# Substitutions in a minibinder against a nuclear transport factor 2 family protein

The target was a nuclear transport factor 2 family protein from Hyphomicrobiales.

Target sequence: MTQDSSEEAAIRAAESALYAAMIAVDLAALDKVLSPDLSYIHSTAVAEGKAEYLDRVKARHYDYNSIASRDVVMRIRGDLAVMNGTLDMAVATAGGPNLMMTLLFVLIWTKQDGRWLLSLRQAINAGVRPA

Starting binder sequence: MNVSDLLFMLSDEEIKEIKKVIEENGLGEEYKEKLKKVAEDIQPILGITMFLQVVKKVNPEKAIKLFKKSKQLLADDVFEKYDKKKKENQ

All structures and outcomes here were computed predictions, and none was confirmed by experiment.

## 1. F79E

Binder F79, in helix 5, lay against target R75, R77, L80 and V82. In the F79E mutant, predicted binding was much weaker than in the parent sequence, here the starting design. No reliable binding pose emerged. Although glutamate can pair with arginine, it probably could not replace a ring covering both hydrophobic residues and the arginines' aliphatic stems.

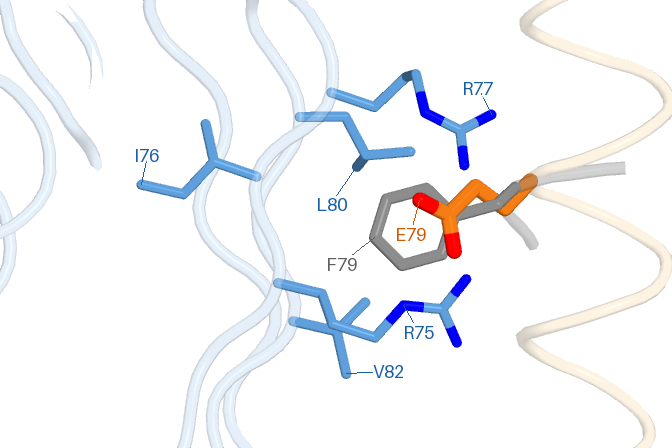
F79E near target R75, R77, L80 and V82, with the old side chain gray, the new one orange and the target's residues blue. These views use one predicted model apiece and draw its polar contacts as dashes; the text counts only contacts that most of the models share.

## 2. L52I and F67L

Binder L52, in helix 4, touched target I124, while F67, in helix 5, covered target strand residues L104–V106 and Q122–I124. Relative to the parent sequence, the pair greatly weakened the predicted association. The mutant could not be placed with confidence. Leucine may have been too small for the broad site of F67, but L52I could also have contributed.

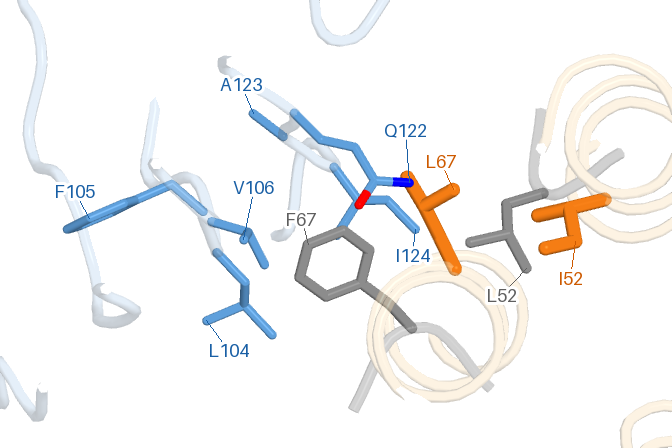
F67L and L52I beside target L104–V106 and Q122–I124.

## 3. F67Y and F79Y

Both substitutions added a hydroxyl to a binder ring, F67 over the target's strands and F79 beside target L80 and V82. The pair was predicted to reduce affinity. Its pose was uncertain. Burying a hydroxyl without a hydrogen-bond partner is costly, which might have mattered at either site.

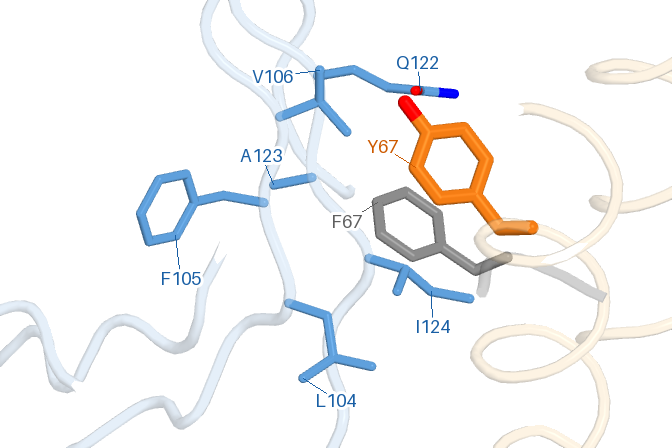
F67Y beside target L104–V106 and Q122–I124.

## 4. K71I and F79I

Binder K71, in helix 5, hydrogen-bonded to target N84 and touched V106, while F79 occupied the target's R75–V82 patch. Two isoleucines left the design a weaker predicted binder, with no dependable pose. Isoleucine has no polar group or flat ring and favors helices less than lysine does, but the two effects could not be separated.

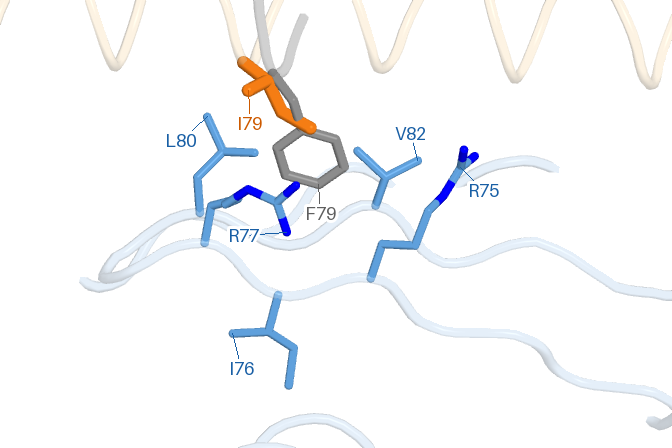
F79I beside target R75, R77, L80 and V82.

## 5. K68L

Binder K68, in helix 5, rested on target L104. The K68L mutant was dropped, as it was predicted to bind far worse. No trustworthy pose was found. Leucine might seem a natural partner for another leucine, and the lone contact did not explain the loss. Perhaps this position needed lysine's combination of a nonpolar stem and a water-exposed charge.

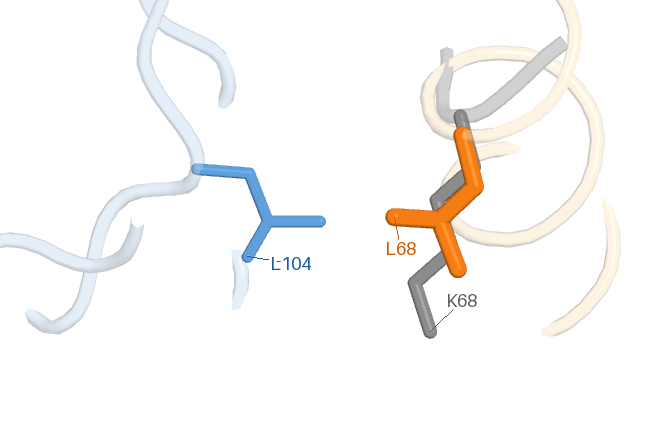
K68L beside target L104.

## 6. T49Q and K71S

Binder T49, in helix 4, touched target I41 and A45 and hydrogen-bonded to Q122, while K71 contacted target N84 and V106. In this mutant, predicted binding was enhanced, and it became the parent sequence.

Q49 kept threonine's contacts and added hydrogen bonds to the backbone of target S43 and A123. S71 lost the N84 bond and only grazed V106. Glutamine's longer reach, with an amide that both donates and accepts hydrogen bonds, was a plausible source of the gain, although neither substitution was tested alone.

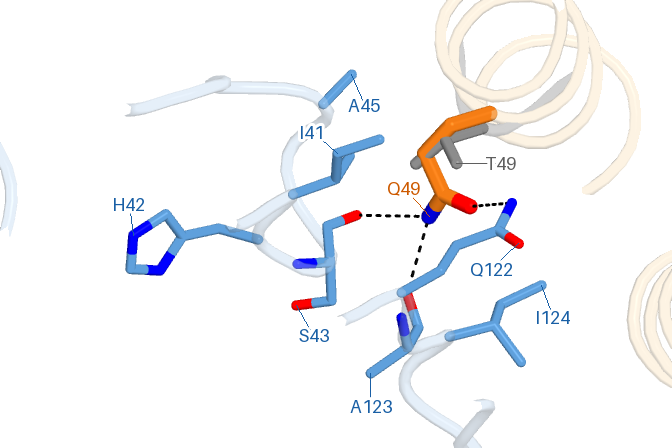
T49Q among target I41, S43, A45, Q122 and A123.

## 7. Q53N and F79Q

Binder Q53, in helix 4, hydrogen-bonded to the backbone of target S43 and touched T44, while F79 still covered the R75–V82 patch. With both replaced, computed binding was much weaker than in the parent sequence, and the pose was unresolved. A polar residue at 79 probably suited L80 and V82 poorly, as with F79E, and the shorter N53 may have added to the loss.

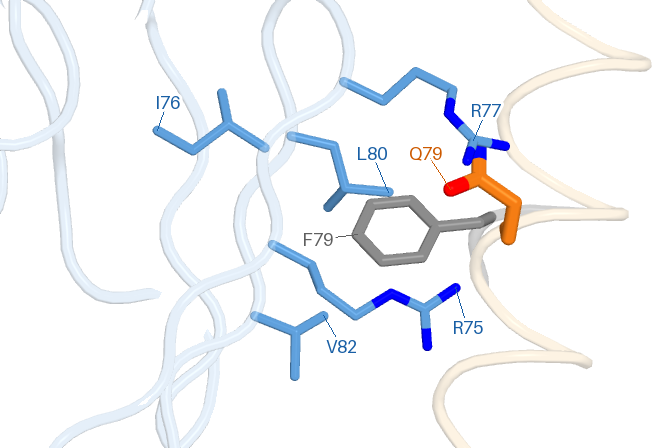
F79Q beside target R75, R77, L80 and V82.

## 8. L46M and Q53F

Binder L46, in helix 4, contacted target I41, A45 and A47, and Q53 engaged the target's S43–T44 loop. Relative to the parent sequence, these substitutions weakened the predicted association.

M46 kept I41 but otherwise faced target L120 and Q122, which binder I45 no longer touched. F53 merely brushed target S43 and I124, and both it and binder Q49 lacked the former hydrogen bonds to S43. Helix 4 appeared to have shifted, trading polar contacts for less suitable packing.

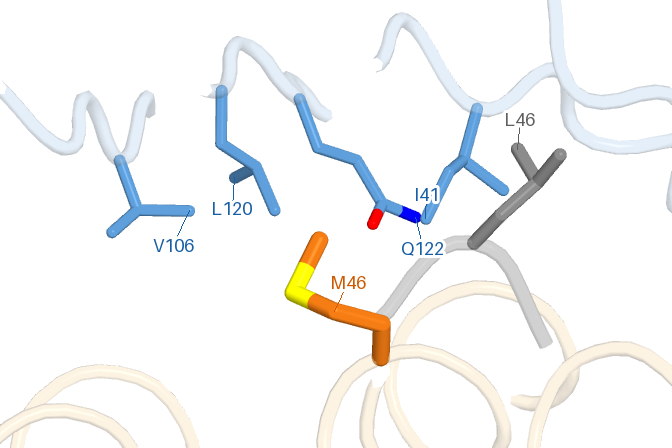
L46M beside target I41, V106, L120 and Q122, with the old binder laid onto the new pose.

## 9. I22A

Binder I22, in helix 2, had no sustained contact with the target. I22A was predicted to enhance affinity greatly, and the mutant became the parent sequence.

A22 made no steady contact either. Elsewhere, binder I64 gained contact with target I124, and Q53 lost its bond to the S43 backbone, bonding to that of T44 instead. The smaller side chain may have let the binder's helices settle differently, but these modest changes did not account for so large a gain.

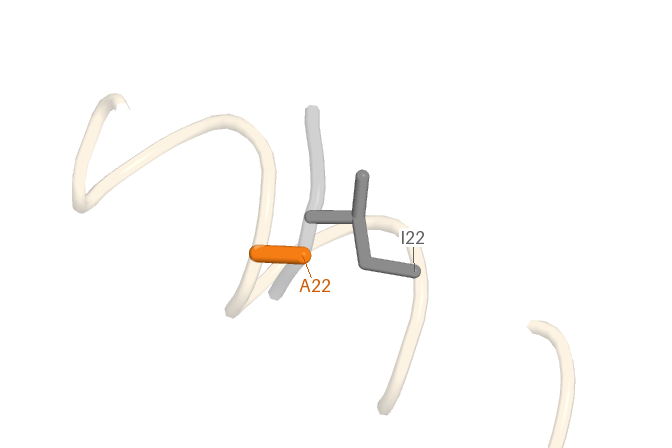
I22A, with no target residue close enough to be drawn.

## 10. V3I and K56Q

Binder V3, in helix 1, had no lasting target contact, whereas K56, in helix 4, leaned on target N125 and hydrogen-bonded to its backbone. The substitutions left the design a weaker predicted binder. I3 stayed clear of the target, and Q56 kept the hydrogen bond but lost the packing against N125. Lysine's length or charge may have mattered, though V3I could not be excluded.

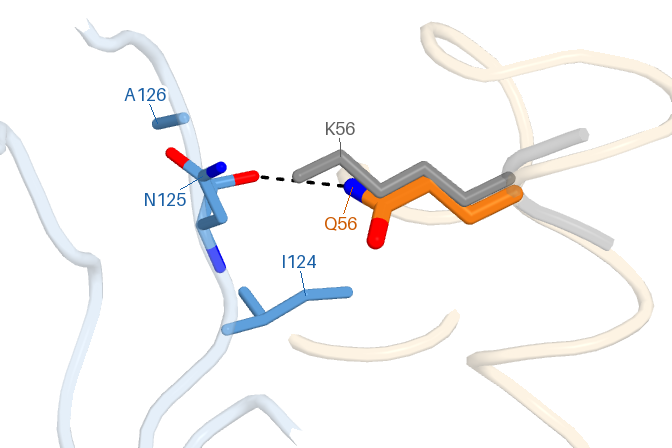
K56Q beside target I124, N125 and A126.

## 11. Q49E and D83Q

Binder Q49 hydrogen-bonded to target Q122 and the backbone of S43 and A123, and D83, in helix 5, formed a salt bridge with target R77. This mutant was discarded, with far worse predicted binding.

E49 retained I41, A45 and Q122 but lost the backbone bonds, probably because a carboxylate cannot donate hydrogen bonds to carbonyls. Neutral Q83 scarcely reached R77, and binder Y82 also lost contact with that arginine. Either substitution could have been costly.

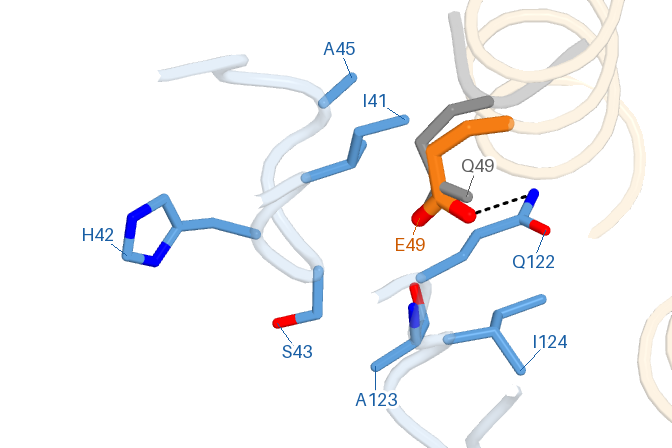
Q49E among target I41, S43, A45, Q122 and A123.

## 12. Q53N and F79L

Binder Q53 touched target T44 and A45 and bonded to the T44 backbone, while F79 spanned target R75, R77, L80 and V82. Predicted binding was sharply diminished in this mutant.

N53 bonded to the S43 backbone instead and lost its packing. L79 still met the arginines but not L80 or V82, suggesting that hydrophobicity without the ring's size and shape was insufficient. The share due to N53 remained unknown.

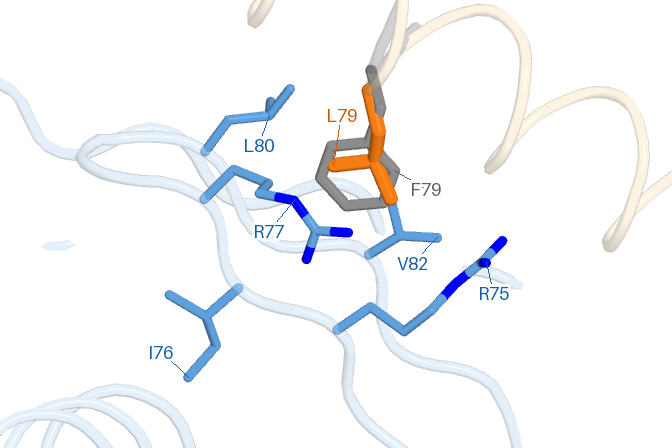
F79L beside target R75, R77, L80 and V82.

## 13. K56Q

Binder K56, which lay along target N125 and bonded to its backbone, was now changed alone. In the K56Q mutant, predicted binding was weaker than in the parent sequence.

Q56 preserved the hydrogen bond but rested on target I124 instead. Binder I42 lost contact with target S39, and binder I64 with I124. This substitution was therefore unfavorable without V3I, and the hydrogen bond was apparently only part of what lysine offered.

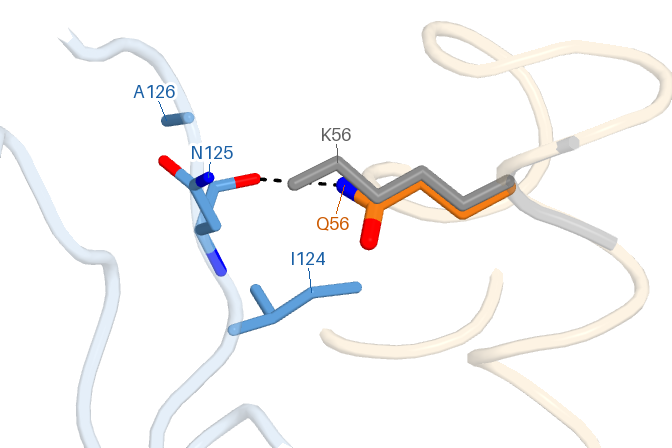
K56Q near target I124, N125 and A126.

## 14. F79Y and K86P

Binder F79 sat on the target's arginine-flanked hydrophobic patch, while K86, near the end of helix 5, made no steady target contact. Relative to the parent sequence, the pair severely weakened the predicted association. No credible pose remained. Proline lacks the backbone NH used in helical hydrogen bonding and may have frayed the helix, so the tyrosine could not be singled out.

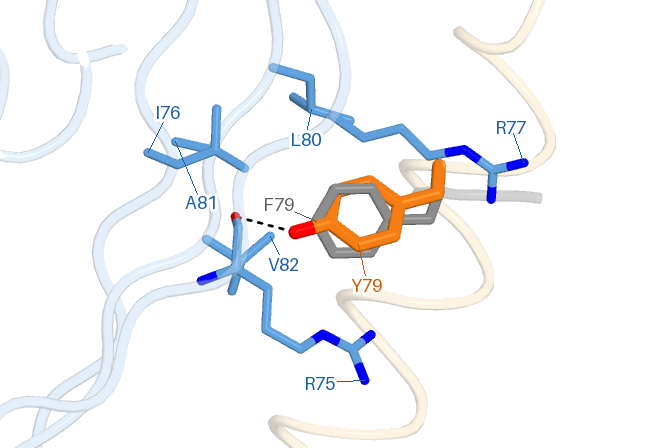
F79Y beside target R75, R77, L80 and V82.

## 15. K56L

Leucine replaced binder K56, the residue that packed against target N125 and bonded to its backbone. The substitution was predicted to reduce affinity.

L56 touched only target I124. New contacts appeared elsewhere, including a bond from binder Q49 to the target's H42 backbone, but binder L46, Q49 and Q53 lost packing with target A47, I41 and T44, respectively. Since glutamine also fell short, the site seemed to favor a long, positively charged donor.

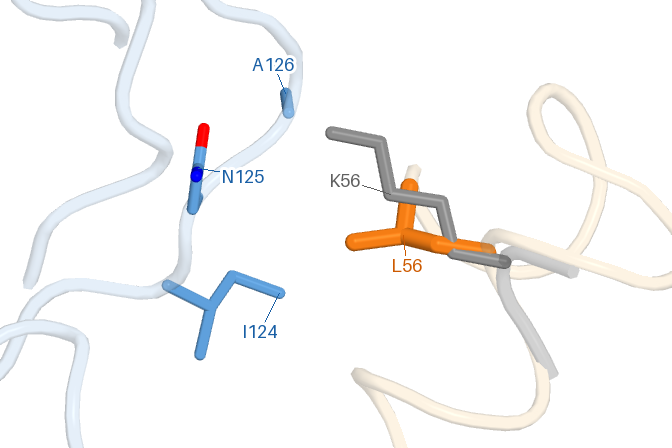
K56L beside target I124, N125 and A126, with the old binder laid onto the new pose.

## 16. I64W and F67Y

Binder I64, in helix 5, touched target I124 and A126, next to F67 on L104–V106 and Q122–I124. The two larger side chains left the design a much weaker predicted binder.

W64 moved to target L104. Y67 kept L104 and hydrogen-bonded to target N84 and the backbone of G85 and F105, but abandoned Q122–I124. Helix 4 also lost packing with target I41, A47 and L120. Added bulk or polarity probably displaced the binder, and the new hydrogen bonds did not compensate.

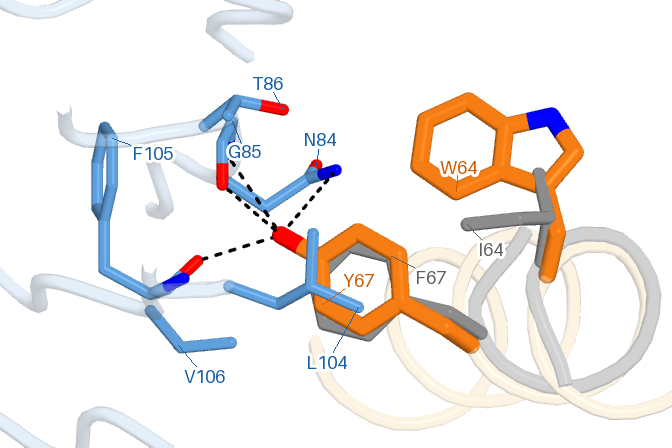
F67Y and I64W beside target N84–T86 and L104–V106, with the old binder laid onto the new pose.

## 17. Y31F

Binder Y31, in helix 3, made no persistent contact with the target. The Y31F mutant was dropped, being predicted to bind far worse.

F31 also stayed off the target. Binder I42 and I64 lost contact with target S39 and I124, respectively, while Q53 regained its bond to the S43 backbone. The hydroxyl may have helped organize the binder's fold, but the contacts left the size of the loss unexplained.

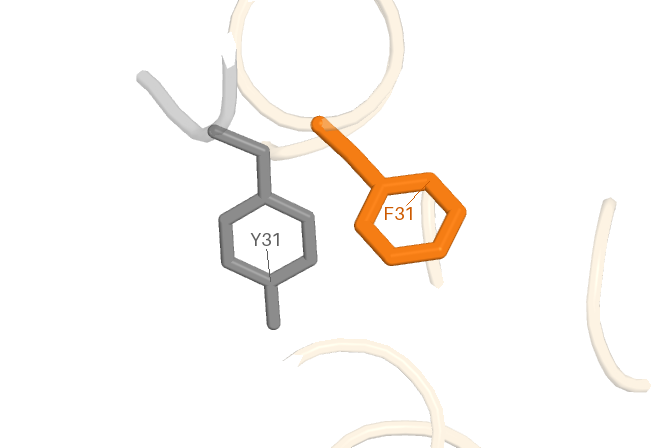
Y31F, with no target residue close enough to be drawn.

## The final design and what the predictions favored

The best design was mutant 9, carrying I22A, T49Q and K71S. It had a confidently modelled interface and was predicted to bind far better than the starting design.

Final binder sequence: MNVSDLLFMLSDEEIKEIKKVAEENGLGEEYKEKLKKVAEDIQPILGIQMFLQVVKKVNPEKAIKLFKKSSQLLADDVFEKYDKKKKENQ

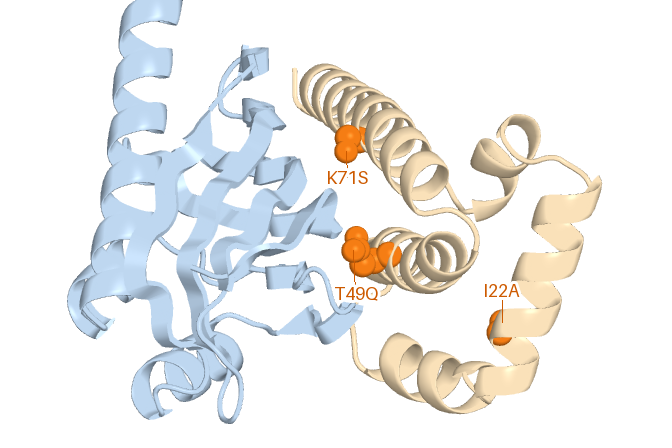
The final complex, with the target pale blue, the binder pale orange and side chains that differ from the start shown as orange spheres.

On helix 5, the predictions favored phenylalanine at binder positions 67, over target L104–V106 and Q122–I124, and 79, over R75, R77, L80 and V82. Every mutant replacing either ring fared worse, although only F79E isolated the effect. Binder I64, V78 and Y82 supplied surrounding packing, D76 and D83 paired with target R75 and R77, and lysine was preferred to leucine at 68.

On helix 4, binder I45, L46 and L52 provided nonpolar contact, while the predictions favored long hydrogen-bond donors reaching the target's backbone: Q49 for S43 and A123, Q53 for T44, and K56 for N125. The support was most direct for K56, since 49 and 53 changed only in double mutants. Away from the interface, alanine was favored at 22 and tyrosine at 31.

The predictions argued against smaller or more polar replacements for the phenylalanines, against shortening or removing the donors, and against assuming that a residue with no target contact can be changed freely.